# Side-chain changes in an antibody Fv against a Desulfovibrio acyl carrier protein

The site on this Desulfovibrio acyl carrier protein posed a mixed chemical problem: methionines and other nonpolar residues lay directly beside acidic and basic ones. A binder had to cover the nonpolar surface without stranding the charges. All structures and binding effects here were computed, not measured, and may be mistaken.

Target sequence: MSVDIKALQQALKDAGIAPANGGEWLADVPLLRQGLDSIDFPAFIALLEDRFKVSISDAEMMRLRTLNDFAAFLDGKAG

Starting Fv: VH: EVQLVESGGGLVQPGGSLKLSCAASGFDDDDYIIHWVRQASGKGLEWVGRIMPKFLGYATAYAASMRGRLTISRDDSKNTAFLQMNSLKSDDTAMYYCVITDEDFKQQWGQGTLVTVSS VL: DIVMTQSPLSLSVTPGEPASISCRSSQSLVLGDGKSDLEWYLQKPGQSPQPLIYLASNRDSGVPDRFSGSGSGTDFTLKIIRVEAEDAGTYYCMQGTKTPKTFGQGTRLEIK

The predicted pose of the binder on its target:
Amino acid sequence: MSVDIKALQQALKDAGIAPANGGEWLADVPLLRQGLDSIDFPAFIALLEDRFKVSISDAEMMRLRTLNDFAAFLDGKAG
Amino acid sequence: EVQLVESGGGLVQPGGSLKLSCAASGFDDDDYIIHWVRQASGKGLEWVGRIMPKFLGYATAYAASMRGRLTISRDDSKNTAFLQMNSLKSDDTAMYYCVITDEDFKQQWGQGTLVTVSS
Amino acid sequence: DIVMTQSPLSLSVTPGEPASISCRSSQSLVLGDGKSDLEWYLQKPGQSPQPLIYLASNRDSGVPDRFSGSGSGTDFTLKIIRVEAEDAGTYYCMQGTKTPKTFGQGTRLEIK
Repeated sequence: MSVDIKALQQALKDAGIAPANGGEWLADVPLLRQGLDSIDFPAFIALLEDRFKVSISDAEMMRLRTLNDFAAFLDGKAG
Repeated sequence: EVQLVESGGGLVQPGGSLKLSCAASGFDDDDYIIHWVRQASGKGLEWVGRIMPKFLGYATAYAASMRGRLTISRDDSKNTAFLQMNSLKSDDTAMYYCVITDEDFKQQWGQGTLVTVSS
Repeated sequence: DIVMTQSPLSLSVTPGEPASISCRSSQSLVLGDGKSDLEWYLQKPGQSPQPLIYLASNRDSGVPDRFSGSGSGTDFTLKIIRVEAEDAGTYYCMQGTKTPKTFGQGTRLEIK
């Protein structure tokens, strides 16, 4: 099952997290550079863990900088 | 070669404060997680908390028993992490280790610094 | 918090014989990629813990091949094929899958 960027953008909206530019979250830009802060990051991770029924370790988060990174990571889980 | 050196341990009175340092060297970049782990004499290991690298917003997490009394910070220009401990109690007496985890789940441990909380 | 339970808590082994240490978690340690973030450490007296195994089965740098880790999900095992005198110490497992990270209570390995 392929994880859709729209689903990840919706997860950010569901967590109440908006990008600094006021528009949509860009898929290839690091989330930190788009306004995701240290308070919002754990909330986003917790939502993804619940929605996709996965655990995301601190070390795994080290590889997850963009929405495309998250999508690829979650698709790898489908194995 | 990667090395971690903790410092700043010592004797403090209950209710006091102490700031520990962890100096890191030999890393290619600052993209690593820094953890603190402690061990009371003759006891097991206890994770205390961690701080994420800059690209993850320096996000911190703490063990429930330590929440509200600790602050973990890092200064990447000095390759140094800090553990600020406040309101110390006698059961905080332990060896405190700095631990680094990279994106490949590999770890490096320091030698530890001893904190003794006693009146 | 995920509880990590080790068994046995103490083990006495004749040099050259095998040793086996079990670690069980109260919740699954499986990560998003299907691997389990279970680590093993050896702490010799007066020393800091030394990493042995990461991701349940990968030996850390410099760890002899007589050490092997196995298991997935909730049940994990560390095996030493032929114990040597230098293997004495306390072995800990740790899970890194969920915050807070938690350790097993330790297994003391003594050499007869």

The prefixes H: and L: mark the antibody's heavy and light chains, and unprefixed residues belong to the target. Numbering is sequential along each chain. Each variant was made from, and compared with, the best design so far.

1. H:F55->I, in CDR-H2, was predicted to be harmless and was not kept. The phenylalanine had rested against M62 and R65, whereas the smaller isoleucine reached only R65. The salt bridge from H:D31 to R65 also disappeared, so neither lost contact seemed essential.

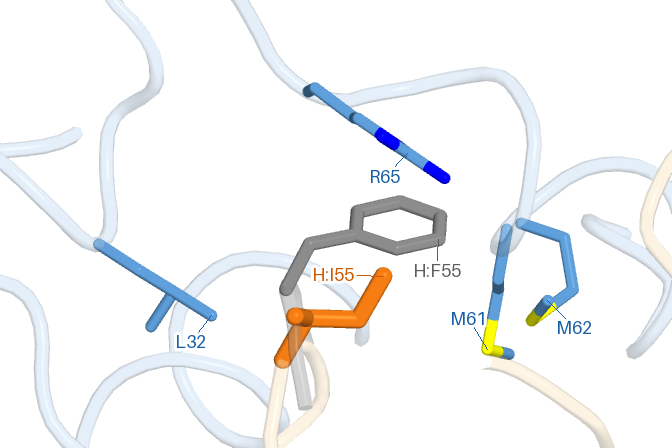
H:F55->I near L32, M61, M62 and R65, with the old side chain gray, the new one orange and target residues blue, as in all close-ups. Throughout, dashed lines are the polar contacts of just the one model drawn; the text goes by what most predictions agree on, which may be fewer bonds.

2. H:L56->P, H:F105->I and L:G96->L together left predicted binding about the same and were set aside. Proline held on to F41 but gave up leucine's contacts with M61 and M62. H:I105 still met A59, and L:L96, like the glycine, only grazed S57. New packing by H:I33 and H:F55 may have offset the losses, which included the H:D104 salt bridge to R63.

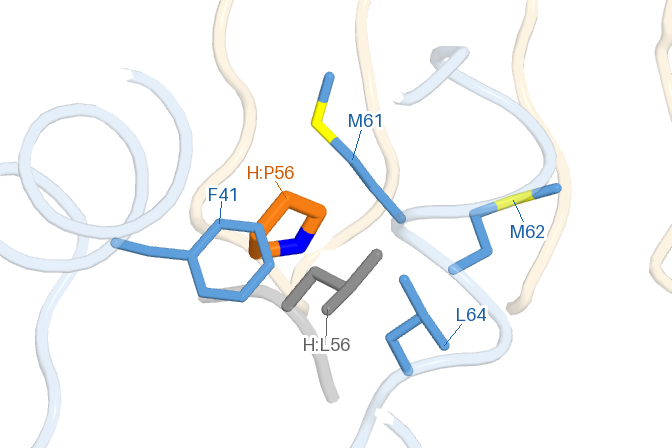
H:L56->P near F41, M61, M62 and L64.

3. With H:R50->Y, L:G32->D and L:D33->E, the variant was expected to be a weaker binder and was dropped. It could not be placed reliably on the target. H:R50 had formed a salt bridge with D58, which tyrosine cannot do. In CDR-L1, L:G32 had hydrogen-bonded to the S55 backbone and L:D33 already lay near E60, so added acidity may also have been unwelcome.

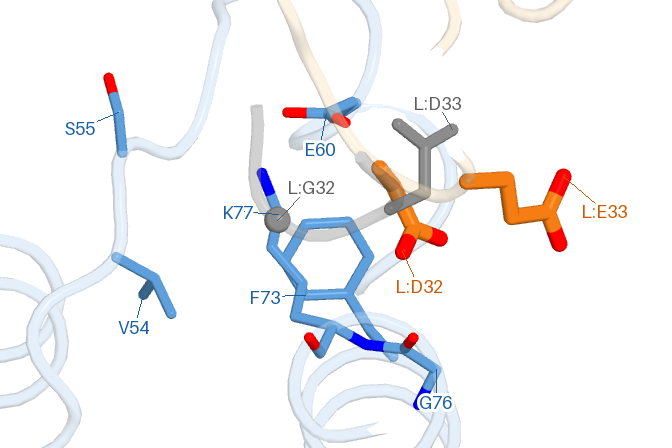
L:G32->D and L:D33->E near S55, E60, F73 and K77.

4. The pair H:R50->F and H:F105->L was predicted to be harmful and was discarded. No dependable model of the complex emerged. H:F105 had covered A59, but isoleucine had been tolerated there in variant 2, making the loss of arginine's charge opposite D58 the likelier cause.

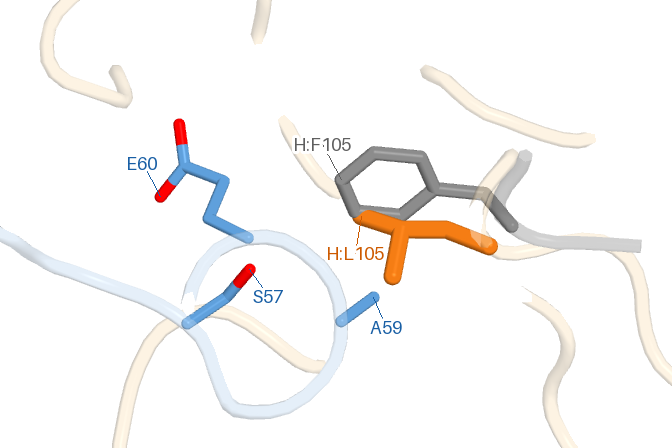
H:F105->L near S57, A59 and E60, with the variant laid onto the earlier design's pose.

5. H:G57->Y, in CDR-H2, was predicted to be helpful and gave a new best design so far. Glycine had only brushed L32 and S38. Tyrosine lay against L32, L36, D37, S38 and F41 and hydrogen-bonded to the L36 backbone. A broad ring with a polar tip probably suited this patch, where nonpolar side chains adjoined an accessible loop backbone.

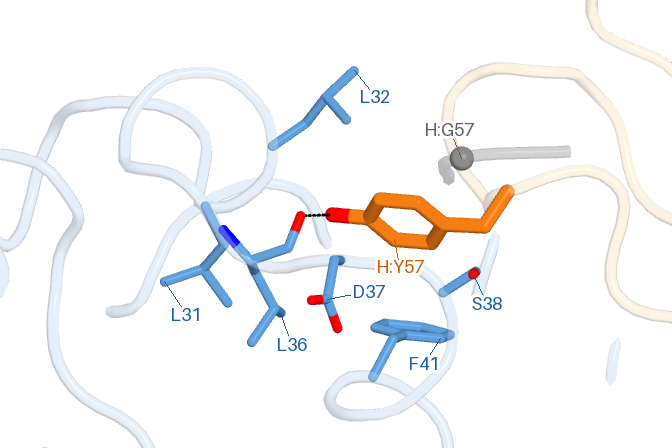
H:G57->Y near L32, L36, D37, S38 and F41.

6. L:D33->N was expected to bind neither more nor less strongly and was not retained. The neutral amide removed a like-charge approach to E60 and settled against F73 and G76. H:E103 and L:L31 gained packing, while H:D31 lost its salt bridge to R65. Relieving the apparent repulsion thus brought no net benefit.

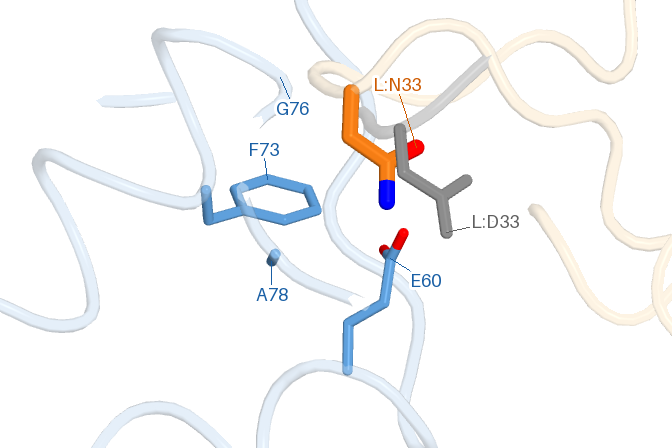
L:D33->N near E60, F73, G76 and A78.

7. The charge reversal H:E103->K, in CDR-H3, was predicted to be harmless, and the best design so far stood. Both residues touched M62 and hydrogen-bonded to R63 through their own backbone; lysine also leaned on R63. A main-chain bond needs no particular charge, which may explain the tolerance.

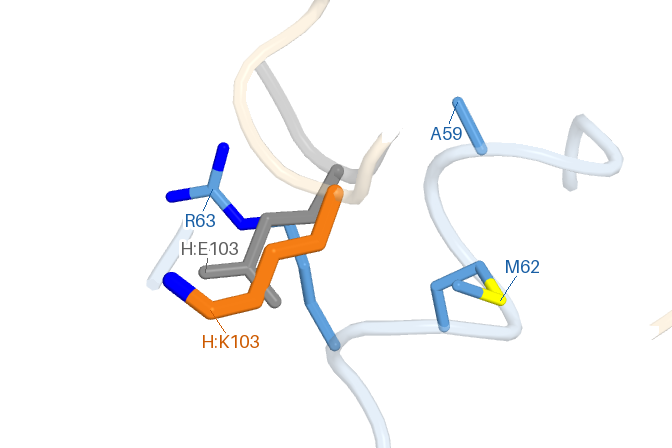
H:E103->K near A59, M62 and R63.

8. H:Y32->H, H:F55->Y and L:L31->Y made no appreciable difference to predicted binding and were not adopted. H:H32 stayed as marginal to M62 as the tyrosine had been. H:Y55 preserved the packing on M62 and R65 and added a hydrogen bond to the M62 backbone, while L:Y31 reached S57 as well as E60. H:P53, however, lost M62.

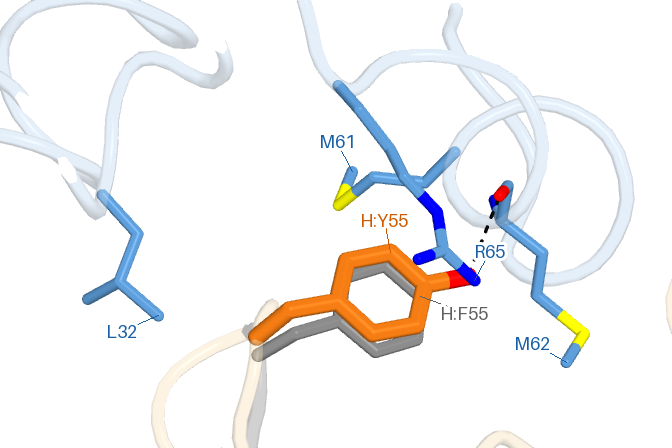
H:F55->Y near L32, M61, M62 and R65.

9. A weaker binder was expected from H:Y57->R, H:Y58->D and L:G32->S, which were rejected. The binding geometry was uncertain. H:Y58 had made no steady contact, and the L:G32 backbone had bonded to E60 and K77. Removing the H:Y57 ring from the L32 and F41 patch plausibly undid the gain of variant 5, although the changes were not separated.

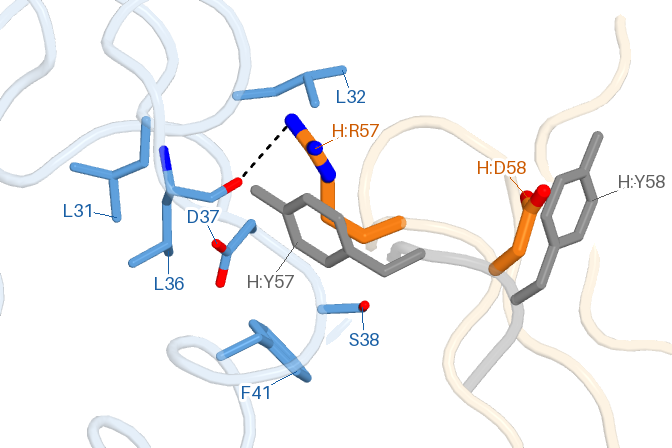
H:Y57->R and H:Y58->D near L32, L36, D37, S38 and F41.

10. On its own, H:L56->F was predicted to be harmful, so leucine stayed. Leucine had bridged F41, M61 and M62; phenylalanine kept the methionines but traded F41 for R65. The neighboring H:F55 lost M62, which H:M52 picked up. The rigid ring may have fitted poorly here, and the tolerated proline of variant 2 had notably retained F41.

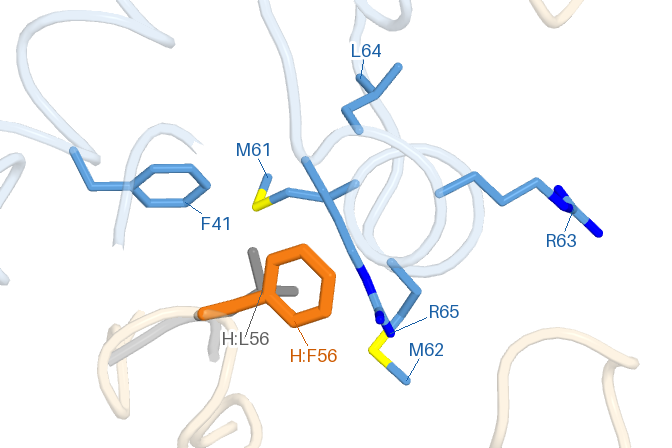
H:L56->F near F41, M61, M62 and R65.

11. H:F55->L, H:L56->F and L:K98->Y were predicted to be very harmful and were abandoned. No trustworthy complex was obtained. The variant repeated the unfavorable H:F56 and also removed the H:F55 ring from M62 and R65, while L:K98 had scarcely reached S55. Altering adjacent packing residues together may have compounded the damage.

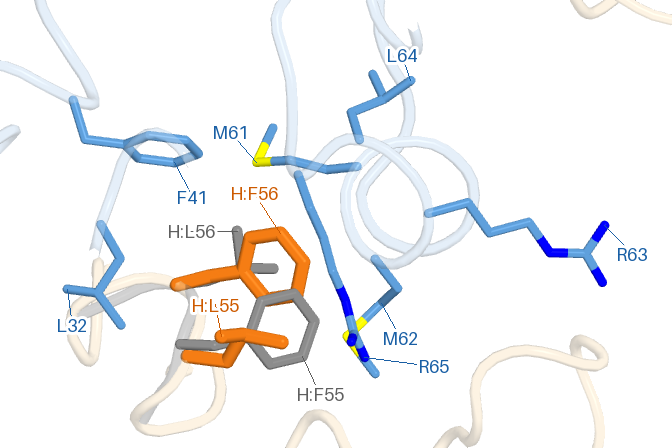
H:F55->L and H:L56->F near F41, M61, M62 and R65.

12. Combining H:R50->N, H:M52->H and L:K98->Q gave an expected weaker binder, which was not pursued. Its placement on the target was unresolved. Asparagine could not supply arginine's charge to D58, and histidine was a more polar replacement for a methionine that had lain against D58 and M61. Every variant lacking H:R50 had fared worse, though always alongside other changes.

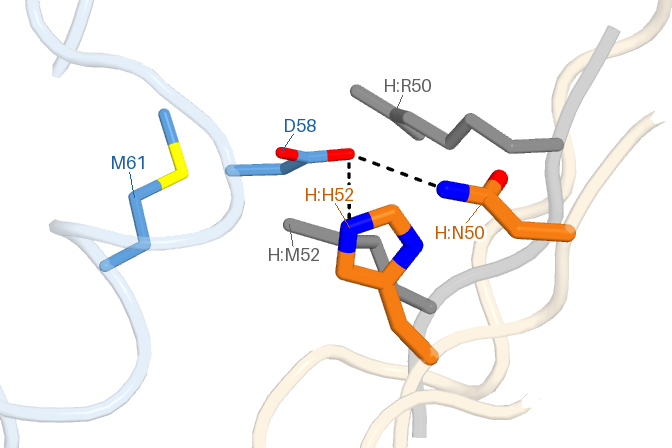
H:R50->N and H:M52->H near D58 and M61.

13. With H:K54->E and L:G32->Q, the variant was expected to be a much stronger binder, and both changes were carried forward. L:Q32 kept glycine's backbone hydrogen bond to E60 and lost the one to K77, but it packed against F73 and bonded to the backbones of F73 and L74. A long, neutral amide seemed well suited to the end of that helix. H:54 made no steady contact before or after, yet its charge reversal could have mattered, so neither change could be credited alone.

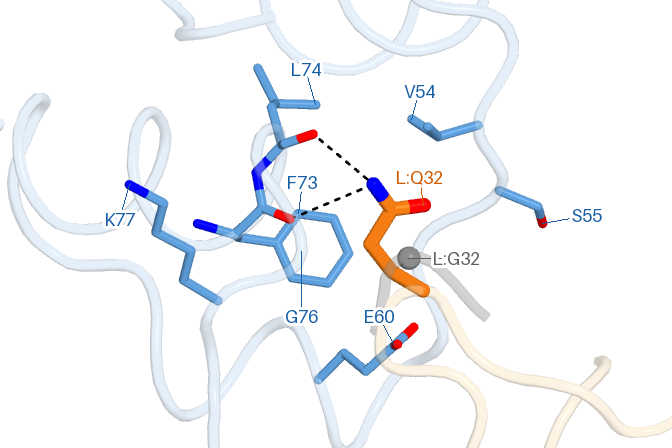
L:G32->Q near E60, F73, L74 and K77.

14. H:L56->M with H:D104->W was predicted to be harmful and was not taken up. Methionine reproduced leucine's contacts with F41, M61 and M62, but tryptophan hardly met R63, where aspartate had formed a salt bridge. The links from H:D31 to R65 and from L:T99 to D58 vanished, and the H:Y57 hydrogen bond moved from L36 to L32. These combined polar losses offered a possible explanation.

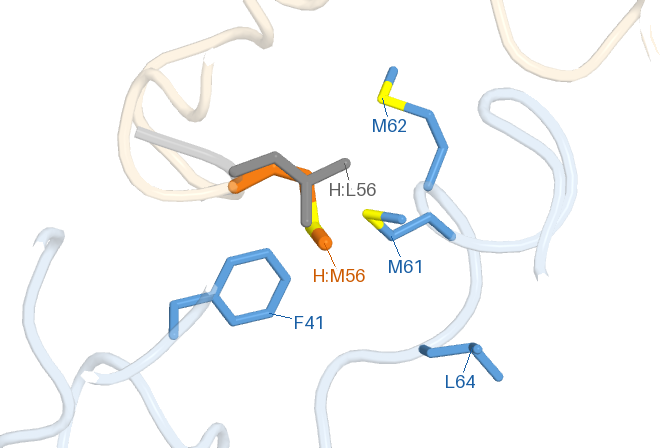
H:L56->M near F41, M61, M62 and L64.

15. H:I33->V, H:E103->K and L:T97->K were predicted to be helpful as a group and were kept. Valine, in CDR-H1, retained M62 but no longer touched D58. H:K103 kept the backbone bond to R63 and added packing on M62, despite bringing like charge near R63. L:K97 only skimmed S55 and S57, much as threonine had skimmed S57, and L:T99 lost its hydrogen bond to D58. The contacts did not explain the gain.

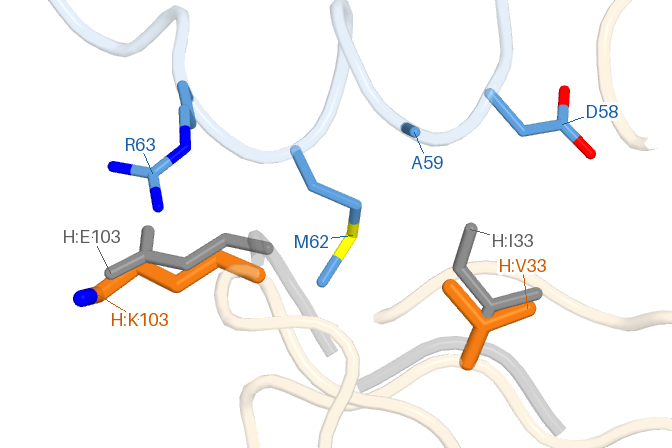
H:I33->V and H:E103->K near D58, A59, M62 and R63.

Variant 15 was the best design overall, with a confidently modelled interface and much stronger predicted binding than the start. It carried H:I33->V, H:K54->E, H:G57->Y, H:E103->K, L:G32->Q and L:T97->K.

Final Fv: VH: EVQLVESGGGLVQPGGSLKLSCAASGFDDDDYVIHWVRQASGKGLEWVGRIMPEFLYYATAYAASMRGRLTISRDDSKNTAFLQMNSLKSDDTAMYYCVITDKDFKQQWGQGTLVTVSS VL: DIVMTQSPLSLSVTPGEPASISCRSSQSLVLQDGKSDLEWYLQKPGQSPQPLIYLASNRDSGVPDRFSGSGSGTDFTLKIIRVEAEDAGTYYCMQGKKTPKTFGQGTRLEIK

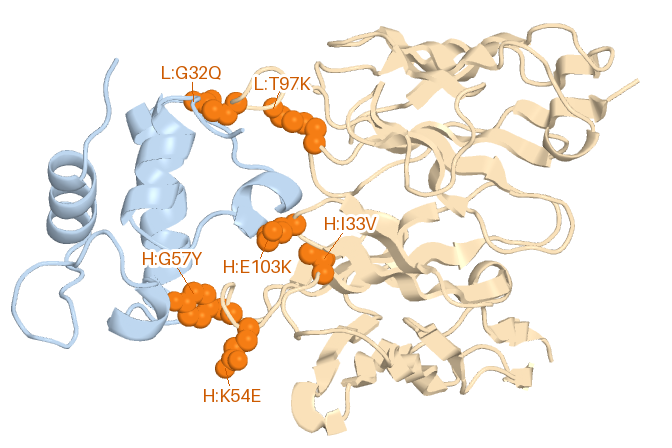
The final complex, with the target pale blue, the binder pale orange and side chains that differ from the start as orange spheres.

For this target, the predictions favored a nonpolar CDR-H2 core over F41, M61 and M62, built from H:M52, H:P53, H:F55 and H:L56, with H:F105 covering A59. Tyrosine at H:57, against L32, F41 and the L36 backbone, gave the only gain traced to a single change. Around this core they favored complementary charges, chiefly H:R50 with L:K101 at D58, and H:D104 at R63, although the latter pairing was lost without penalty in variant 2. A neutral amide at L:32, reaching the F73 and L74 backbones, was favored in company with H:E54. H:55, H:103 and L:33 tolerated substitution. The changes to avoid were phenylalanine at H:56 and, on evidence from combined changes, uncharged residues at H:50, loss of the H:57 ring and tryptophan at H:104.